# Minibinder edits against UPF0145 protein SAMN04489866_10353

The target was UPF0145 protein SAMN04489866_10353, from Peptococcus.

Target sequence: MLILTTPLPNGLDSDVAEVLGPVIGEAVVGMHLGKDITAGLRDIFGGRSASYEQELNAAYQDVIQEVEQRAEAMGADAVIGLDFSLTTMGTGSMLAVGACGTAVTLRKKEG

Starting binder sequence: SNEYIPIDKEEFKKILKEGEDVDEKLVDDVANDFVKIYDELFEEKGMPELALLMAAIRVNEKYEGKFADKIIKFVDKVLKNN

Computed backbone of the complex, before any changes:
Amino acid sequence: MLILTTPLPNGLDSDVAEVLGPVIGEAVVGMHLGKDITAGLRDIFGGRSASYEQELNAAYQDVIQEVEQRAEAMGADAVIGLDFSLTTMGTGSMLAVGACGTAVTLRKKEG
Amino acid sequence: SNEYIPIDKEEFKKILKEGEDVDEKLVDDVANDFVKIYDELFEEKGMPELALLMAAIRVNEKYEGKFADKIIKFVDKVLKNN
Repeated sequence: MLILTTPLPNGLDSDVAEVLGPVIGEAVVGMHLGKDITAGLRDIFGGRSASYEQELNAAYQDVIQEVEQRAEAMGADAVIGLDFSLTTMGTGSMLAVGACGTAVTLRKKEG
Repeated sequence: SNEYIPIDKEEFKKILKEGEDVDEKLVDDVANDFVKIYDELFEEKGMPELALLMAAIRVNEKYEGKFADKIIKFVDKVLKNN
């Protein structure tokens, strides 16, 4: 499946055929950051930096996979305009990666 | 947001020098490494906050924690302003 952070580029051999709707993904980073992101960095710098970088990358990959799976279930050929966010969650001070994009079908350009 | 967050390298160097006698070349090396790694990660992933955090982790590890508090201070400043 084609996943883009931009609109569909004009130079491709395909156009958007149908807009299916929004698709959203979210993945929790497998670490606890305390009360804010910088407190979390102090804990990471104190001992387990390689493991925490792996958890950040895993969450990034997981959210893309969730978006792809949800778009596929909608019958999409592509997700366009995918926009990422990094947020802290509620009382747990958990870090999450989020993404939102537009699921579309494609048709080949005539001519 | 996917929008590139520009790194003020001169502000970072200023923070790295705060309160101590530090080797100017070492400060330059740390700041140059941070910007290079951040730019490479942003190019790869398209997510500036993630790239910023990963760059901070890698640079802190490379320099064995010597500038840990100053890296945290700079990253906090960047995230709060964006």

All structures and binding outcomes here were predicted by computation, and none was measured in an assay.

## I71V

What I71V did, basically, was leave predicted binding about as it was. Binder I71, in helix 4, lay against target F45, and valine kept that contact, so the extra carbon of isoleucine appeared dispensable. The starting sequence remained the working design.

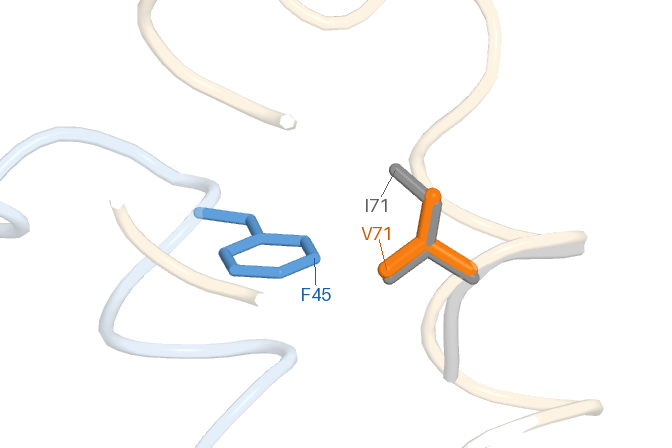
I71V beside target F45, with the old side chain in gray, the new one in orange and the target in blue. Here and below, any dashes link polar atoms that lie close in one sampled model; the description keeps to bonds found in a majority of the models.

## S1W, M47F, A56K and A68I

With S1W, M47F, A56K and A68I, the modelled complex seemed far more loosely bound, and the mutant could not be placed reliably. Binder S1 had made a backbone hydrogen bond with target F84, and loop residue M47 had nestled among target Y60, F84, S85, L86 and V97. Both alanines had been near target F45, where larger residues may have crowded the interface, but no single edit could be blamed.

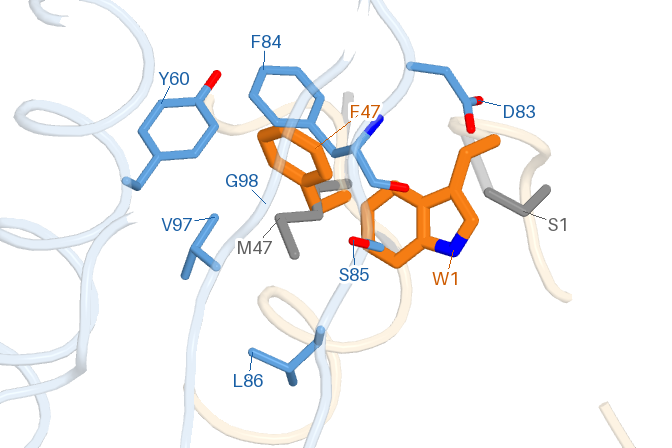
M47F and S1W overlaid on the earlier pose, near target Y60, D83, F84 and L86.

## E49D, L50F, I71K and D76E

In silico, the affinity of the E49D, L50F, I71K and D76E mutant declined steeply relative to the working design. Its position on the target was uncertain. In binder helix 3, E49 had touched target L86, and L50 had met target L56 and Y60. In helix 4, I71 and D76 had met target F45 and T38, respectively. A bulky ring at binder position 50 or a charge beside target F45 could have disturbed the fit.

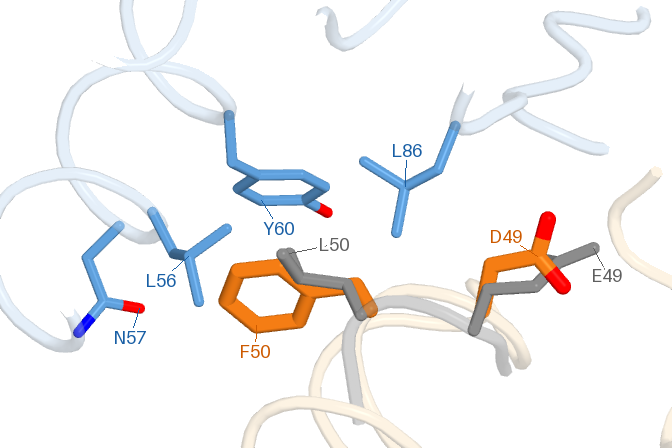
L50F and E49D with target L56, N57, Y60 and L86.

## L53M and R58L

L53M and R58L, when placed in the working design, seemed highly unfavorable to predicted binding. No dependable bound arrangement emerged. Both sites were in binder helix 3, where L53 had filled a hydrophobic patch of target I37, L41 and L86, and R58 had formed a salt bridge with target E53. Leucine could not supply that charge, though the more flexible methionine may also have contributed.

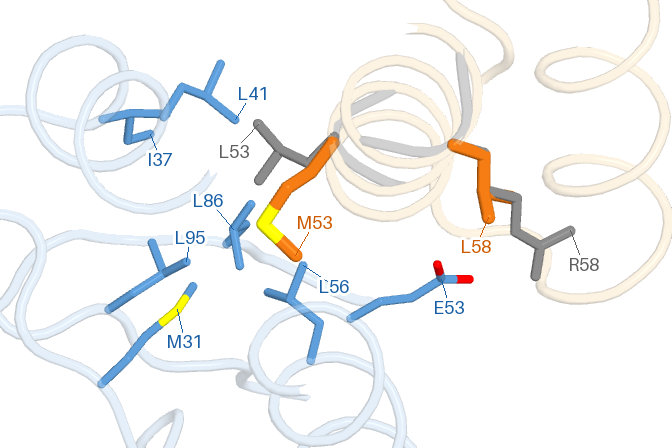
L53M and R58L overlaid on the earlier pose, with target I37, L41, E53 and L86.

## R58Y

R58Y made predicted binding much weaker and left the binder's placement in doubt. Arginine had both lain against target E53 and paired with its negative charge. Since this edit came alone, it suggested that binder position 58 needed a long, positive side chain that a neutral aromatic ring could not replace.

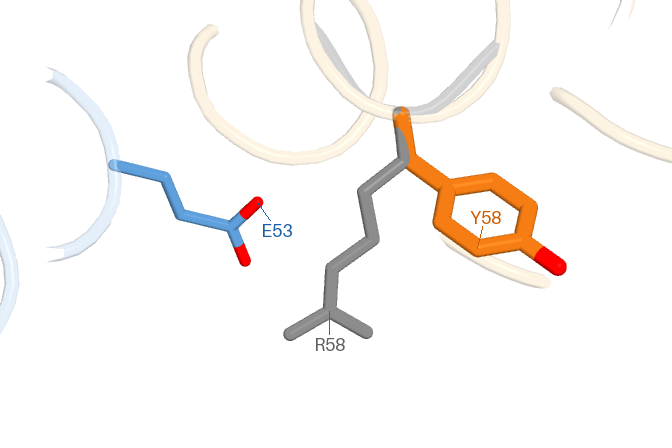
R58Y overlaid on the earlier pose, beside target E53.

## K45W and E49Y

What K45W and E49Y did was sharply reduce predicted binding, leaving no trustworthy complex. Binder K45, in helix 2, had hydrogen-bonded to target N57 and engaged target Y60 through packing and a backbone hydrogen bond. Binder E49 had rested on target L86. One or both new rings may have been too bulky.

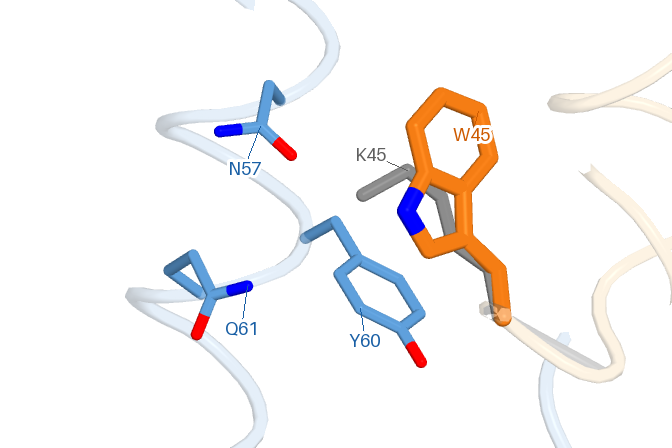
K45W overlaid on the earlier pose, with target N57, Y60 and Q61.

## M47T and N60Y

With M47T and N60Y, the computed complex seemed much more loosely bound, and its geometry was unresolved. Short, polar threonine probably could not fill the space binder M47 had occupied between target Y60 and the strand residues F84, S85, L86 and V97. Binder N60, in helix 3, had touched target F45, so crowding by tyrosine was another possibility.

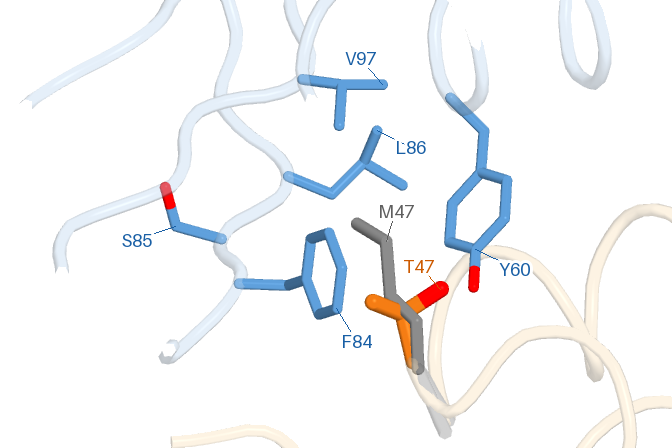
M47T overlaid on the earlier pose, among target Y60, F84, S85, L86 and V97.

## E44Q, L53A, M54F and R58Y

In silico, the affinity of the E44Q, L53A, M54F and R58Y mutant fell far below that of the working design, with no clear binding mode. R58Y had already been damaging alone. In addition, alanine removed most of the binder side chain that had met target I37, L41 and L86, and a rigid ring replaced binder M54, which had lain along target E53, L56 and N57. Binder E44 had only grazed target Y60.

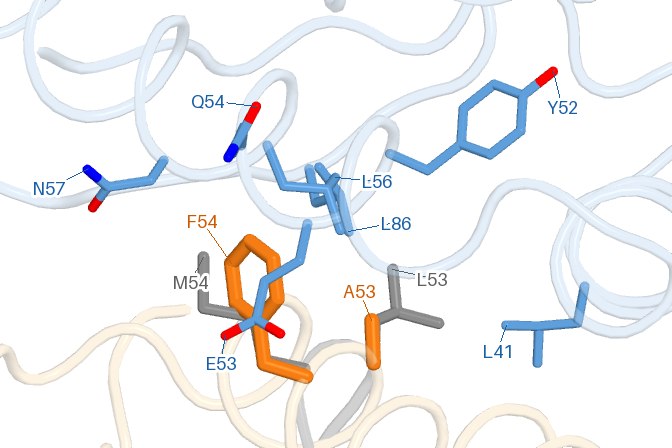
M54F and L53A overlaid on the earlier pose, with target L41, E53, L56, N57 and L86.

## N60D and I72L

N60D and I72L, when placed in the working design, seemed favorable to predicted binding, and both were carried forward. Binder D60 still touched target F45, and L72 met target L41, R42 and F45 as isoleucine had. Elsewhere in helix 4, binder I71, V75 and L79 lost their packing against target F45, L41 and I37, respectively. These contacts did not explain the gain.

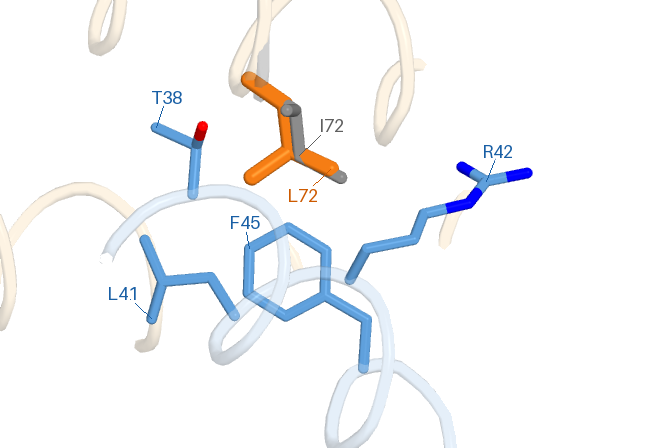
I72L among target T38, L41, R42 and F45.

## N2Q, I57K, R58M and L72A

N2Q, I57K, R58M and L72A made predicted binding far weaker, and the mutant had no well-defined placement. Binder N2 had hydrogen-bonded with target L82, D83 and F84, while I57, in helix 3, had sat among target L41, S49, Y52 and E53. The edits lengthened the first and charged the second. They also removed the charge that paired with target E53 and trimmed the side chain facing target L41, R42 and F45. Any of these could have mattered.

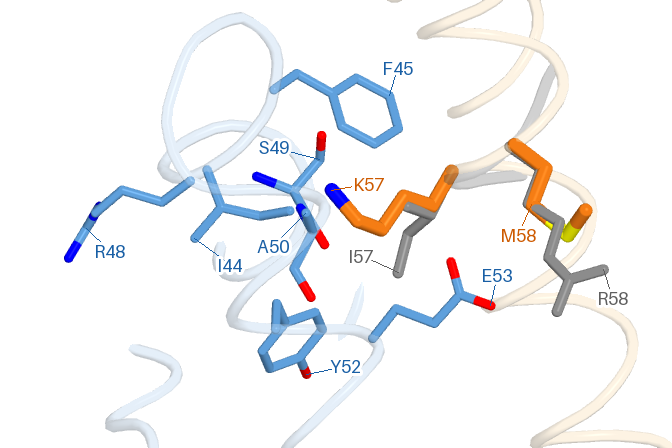
I57K and R58M overlaid on the earlier pose, near target I44, S49, Y52 and E53.

## L50M

What L50M did, basically, was cut predicted binding severely. Methionine reached the same target residues as leucine, L56 and Y60, while binder D76 came close to the like-charged target D36. The contacts gave little explanation for so large a loss, but the compact, branched shape of leucine may have fitted this helix surface better than a flexible chain.

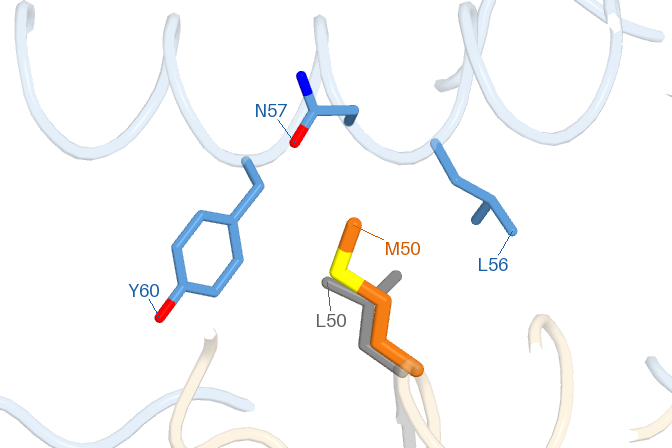
L50M against target L56, N57 and Y60.

## E44M, K45L, E49L and M54I

With E44M, K45L, E49L and M54I, the modelled complex seemed far looser and had no reliable orientation. Three charged binder residues near target Y60 and L86 became hydrophobic, which removed the side chain that had hydrogen-bonded to target N57. Isoleucine may also have lacked the reach of binder M54 across target E53, L56 and N57.

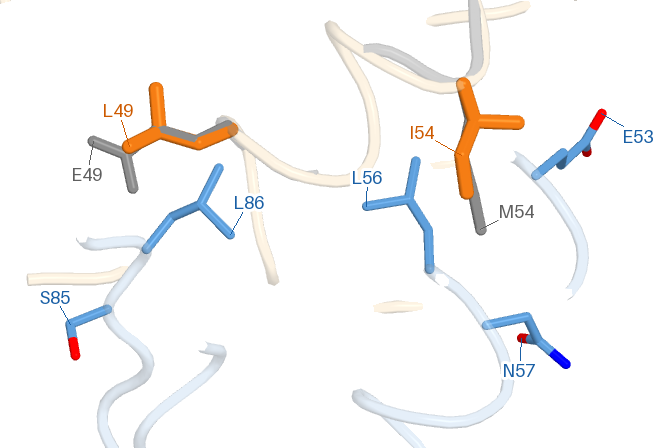
E49L and M54I overlaid on the earlier pose, with target E53, L56, N57 and L86.

## K45Y, L50M, E61D and L79Q

In silico, the affinity of the K45Y, L50M, E61D and L79Q mutant declined greatly relative to the working design. Binder Y45 preserved the interactions with target N57 and Y60, D61 gained a hydrogen bond to target S49, and Q79 only brushed target I37 and T38. Binder M50 kept its partners, but L53 lost contact with target L56. L50M, harmful by itself, could have accounted for the decline.

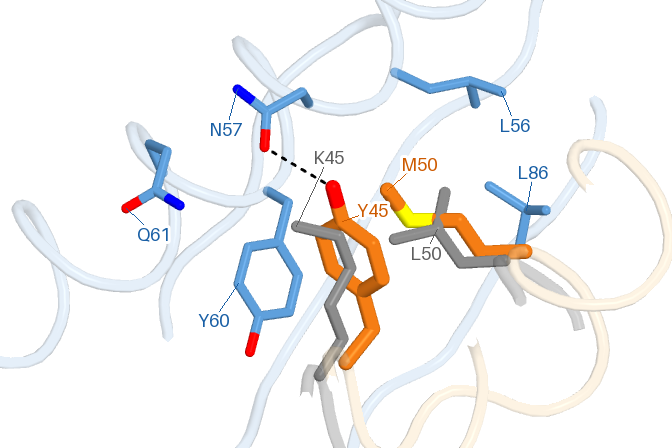
K45Y and L50M with target L56, N57, Y60, Q61 and L86.

## M54Q

M54Q seemed strongly unfavorable to predicted binding in the working design. Glutamine stayed against target E53 and gained a hydrogen bond to target N57, but gave up methionine's packing against target L56 and N57. Binder R58 also stopped packing against target E53. The new polar bond apparently did not repay the lost nonpolar contact.

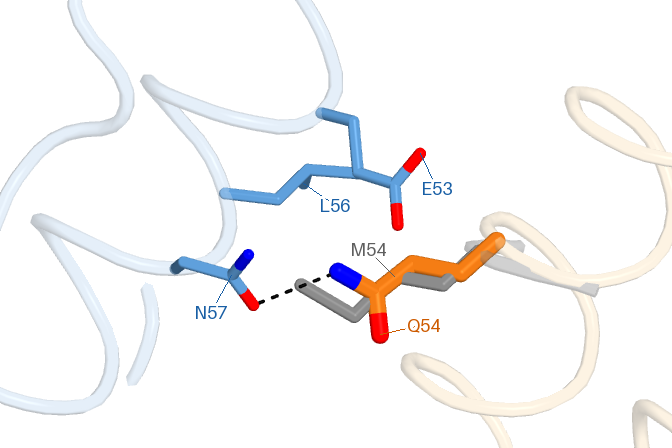
M54Q beside target E53, L56 and N57.

## G46M and D76S

G46M and D76S made predicted binding much weaker, with no convincing docked structure. Binder G46, in the loop before helix 3, had skimmed target Y60 and F84, and may have allowed a turn that methionine adopts less easily. Binder D76 had touched and hydrogen-bonded to target T38, which the shorter serine might not have reached. The two effects could not be separated.

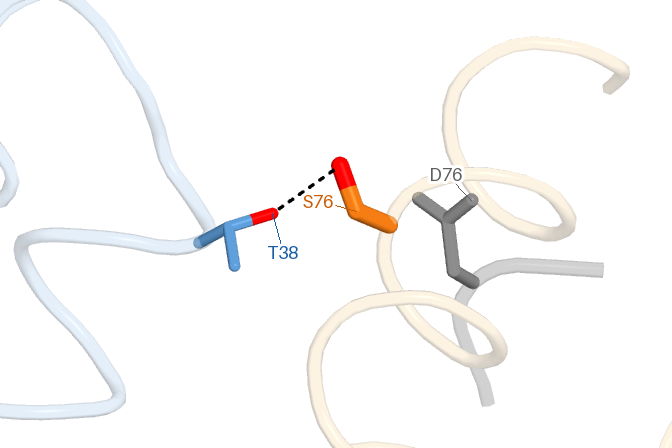
D76S next to target T38.

## V35Q, I37V, M47F and L72V

What V35Q, I37V, M47F and L72V did together was boost predicted binding, and all four entered the working design. Binder positions 35 and 37, in helix 2, made no lasting target contact. Binder F47 kept methionine's partners, target Y60, F84, S85, L86 and V97, and V72 kept target L41, R42 and F45. Binder L79 regained target I37, although D76 approached the like-charged target D36.

A phenyl ring plausibly suited the partly aromatic pocket, but its contribution was not isolated. M47F had also appeared in a much weaker mutant, a reminder that a group's outcome need not apply to each member.

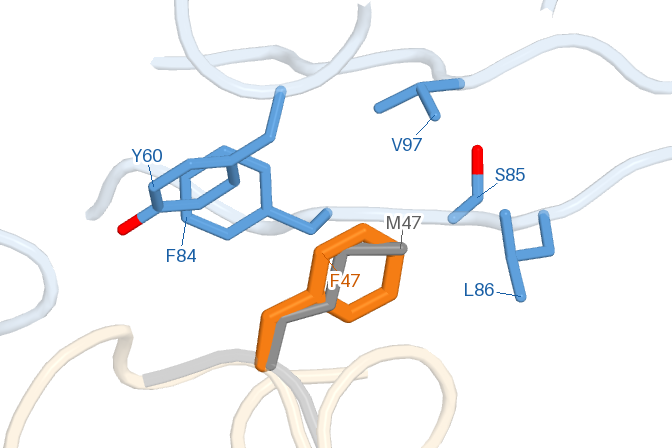
M47F among target Y60, F84, S85, L86 and V97.

## D60N

With D60N, the modelled complex seemed more loosely bound, so D60 stayed. Either residue touched target F45. Binder I57 lost target L41, while I71 regained target F45 and D76 moved away from target D36. This reversal showed a predicted preference for aspartate and hinted that N60D had contributed to the earlier gain, though the mixed contact changes left the reason unclear.

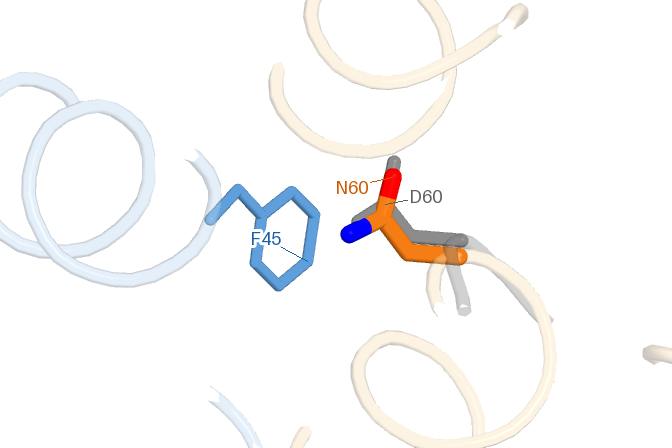
D60N against target F45.

## F47L, M54V, I57V and K80R

In silico, the affinity of the F47L, M54V, I57V and K80R mutant dropped far below that of the working design. Binder L47 retained only target Y60 and F84, and V54 only target E53. Binder V57 met target F45 and S49 but lost L41, Y52 and E53, while R80 made no stable contact. Binder K45 also lost its hold on target Y60, and L53 on target I37. The smaller side chains probably underfilled the interface, despite gains such as a hydrogen bond from binder E61 to target S49.

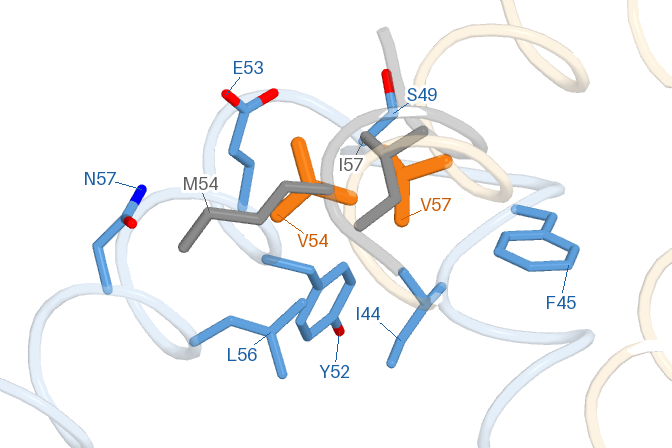
I57V and M54V with target F45, S49, Y52, E53, L56 and N57.

## E3H

E3H, when placed in the working design, seemed favorable to predicted binding and was kept. Neither residue at this position in the binder's N-terminal loop made persistent contact with the target, so the contacts offered no explanation. Removing a negative charge next to binder S1 and N2, which lay by target D83, might have helped indirectly.

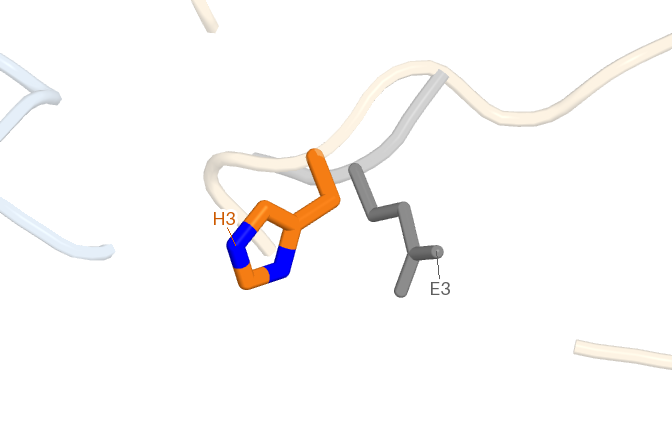
The E3H edit in the binder.

## The final design and what the target favored

The best design carried E3H, V35Q, I37V, M47F, N60D and I72V. It was predicted to bind far better than the start, with a confidently modelled interface.

Final binder sequence: SNHYIPIDKEEFKKILKEGEDVDEKLVDDVANDFQKVYDELFEEKGFPELALLMAAIRVDEKYEGKFADKIVKFVDKVLKNN

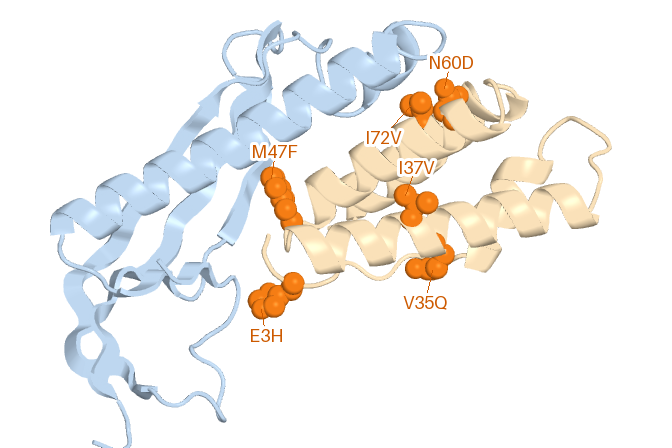
The final complex, with the target in pale blue, the binder in pale orange and side chains that differed from the start as orange spheres.

The predictions favored a closely fitted hydrophobic center. Binder position 47 suited a large nonpolar residue, phenylalanine or methionine, between target Y60 and the strands bearing F84, L86 and V97. Along binder helix 3, L50, L53, M54 and I57 covered the target surface around L41, E53, L56 and Y60. Single edits supported leucine at 50, methionine at 54, arginine at 58 for the salt bridge to target E53, aspartate over asparagine at 60, and histidine over glutamate at 3.

Around that center, the favored design kept hydrogen bonds from binder S1 and N2 to target L82 through F84, from K45 to target N57, and from D76 to target T38. Binder D69 formed a salt bridge with target R42, and A68 and an aliphatic residue at 72 faced target F45. None of these positions was tested alone.

The clearest things to avoid were methionine at binder position 50, polar glutamine at 54 and loss of the arginine at 58. Combined edits also argued, less specifically, against shrinking binder positions 47, 53, 54 and 57, or replacing the charged rim with hydrophobic residues.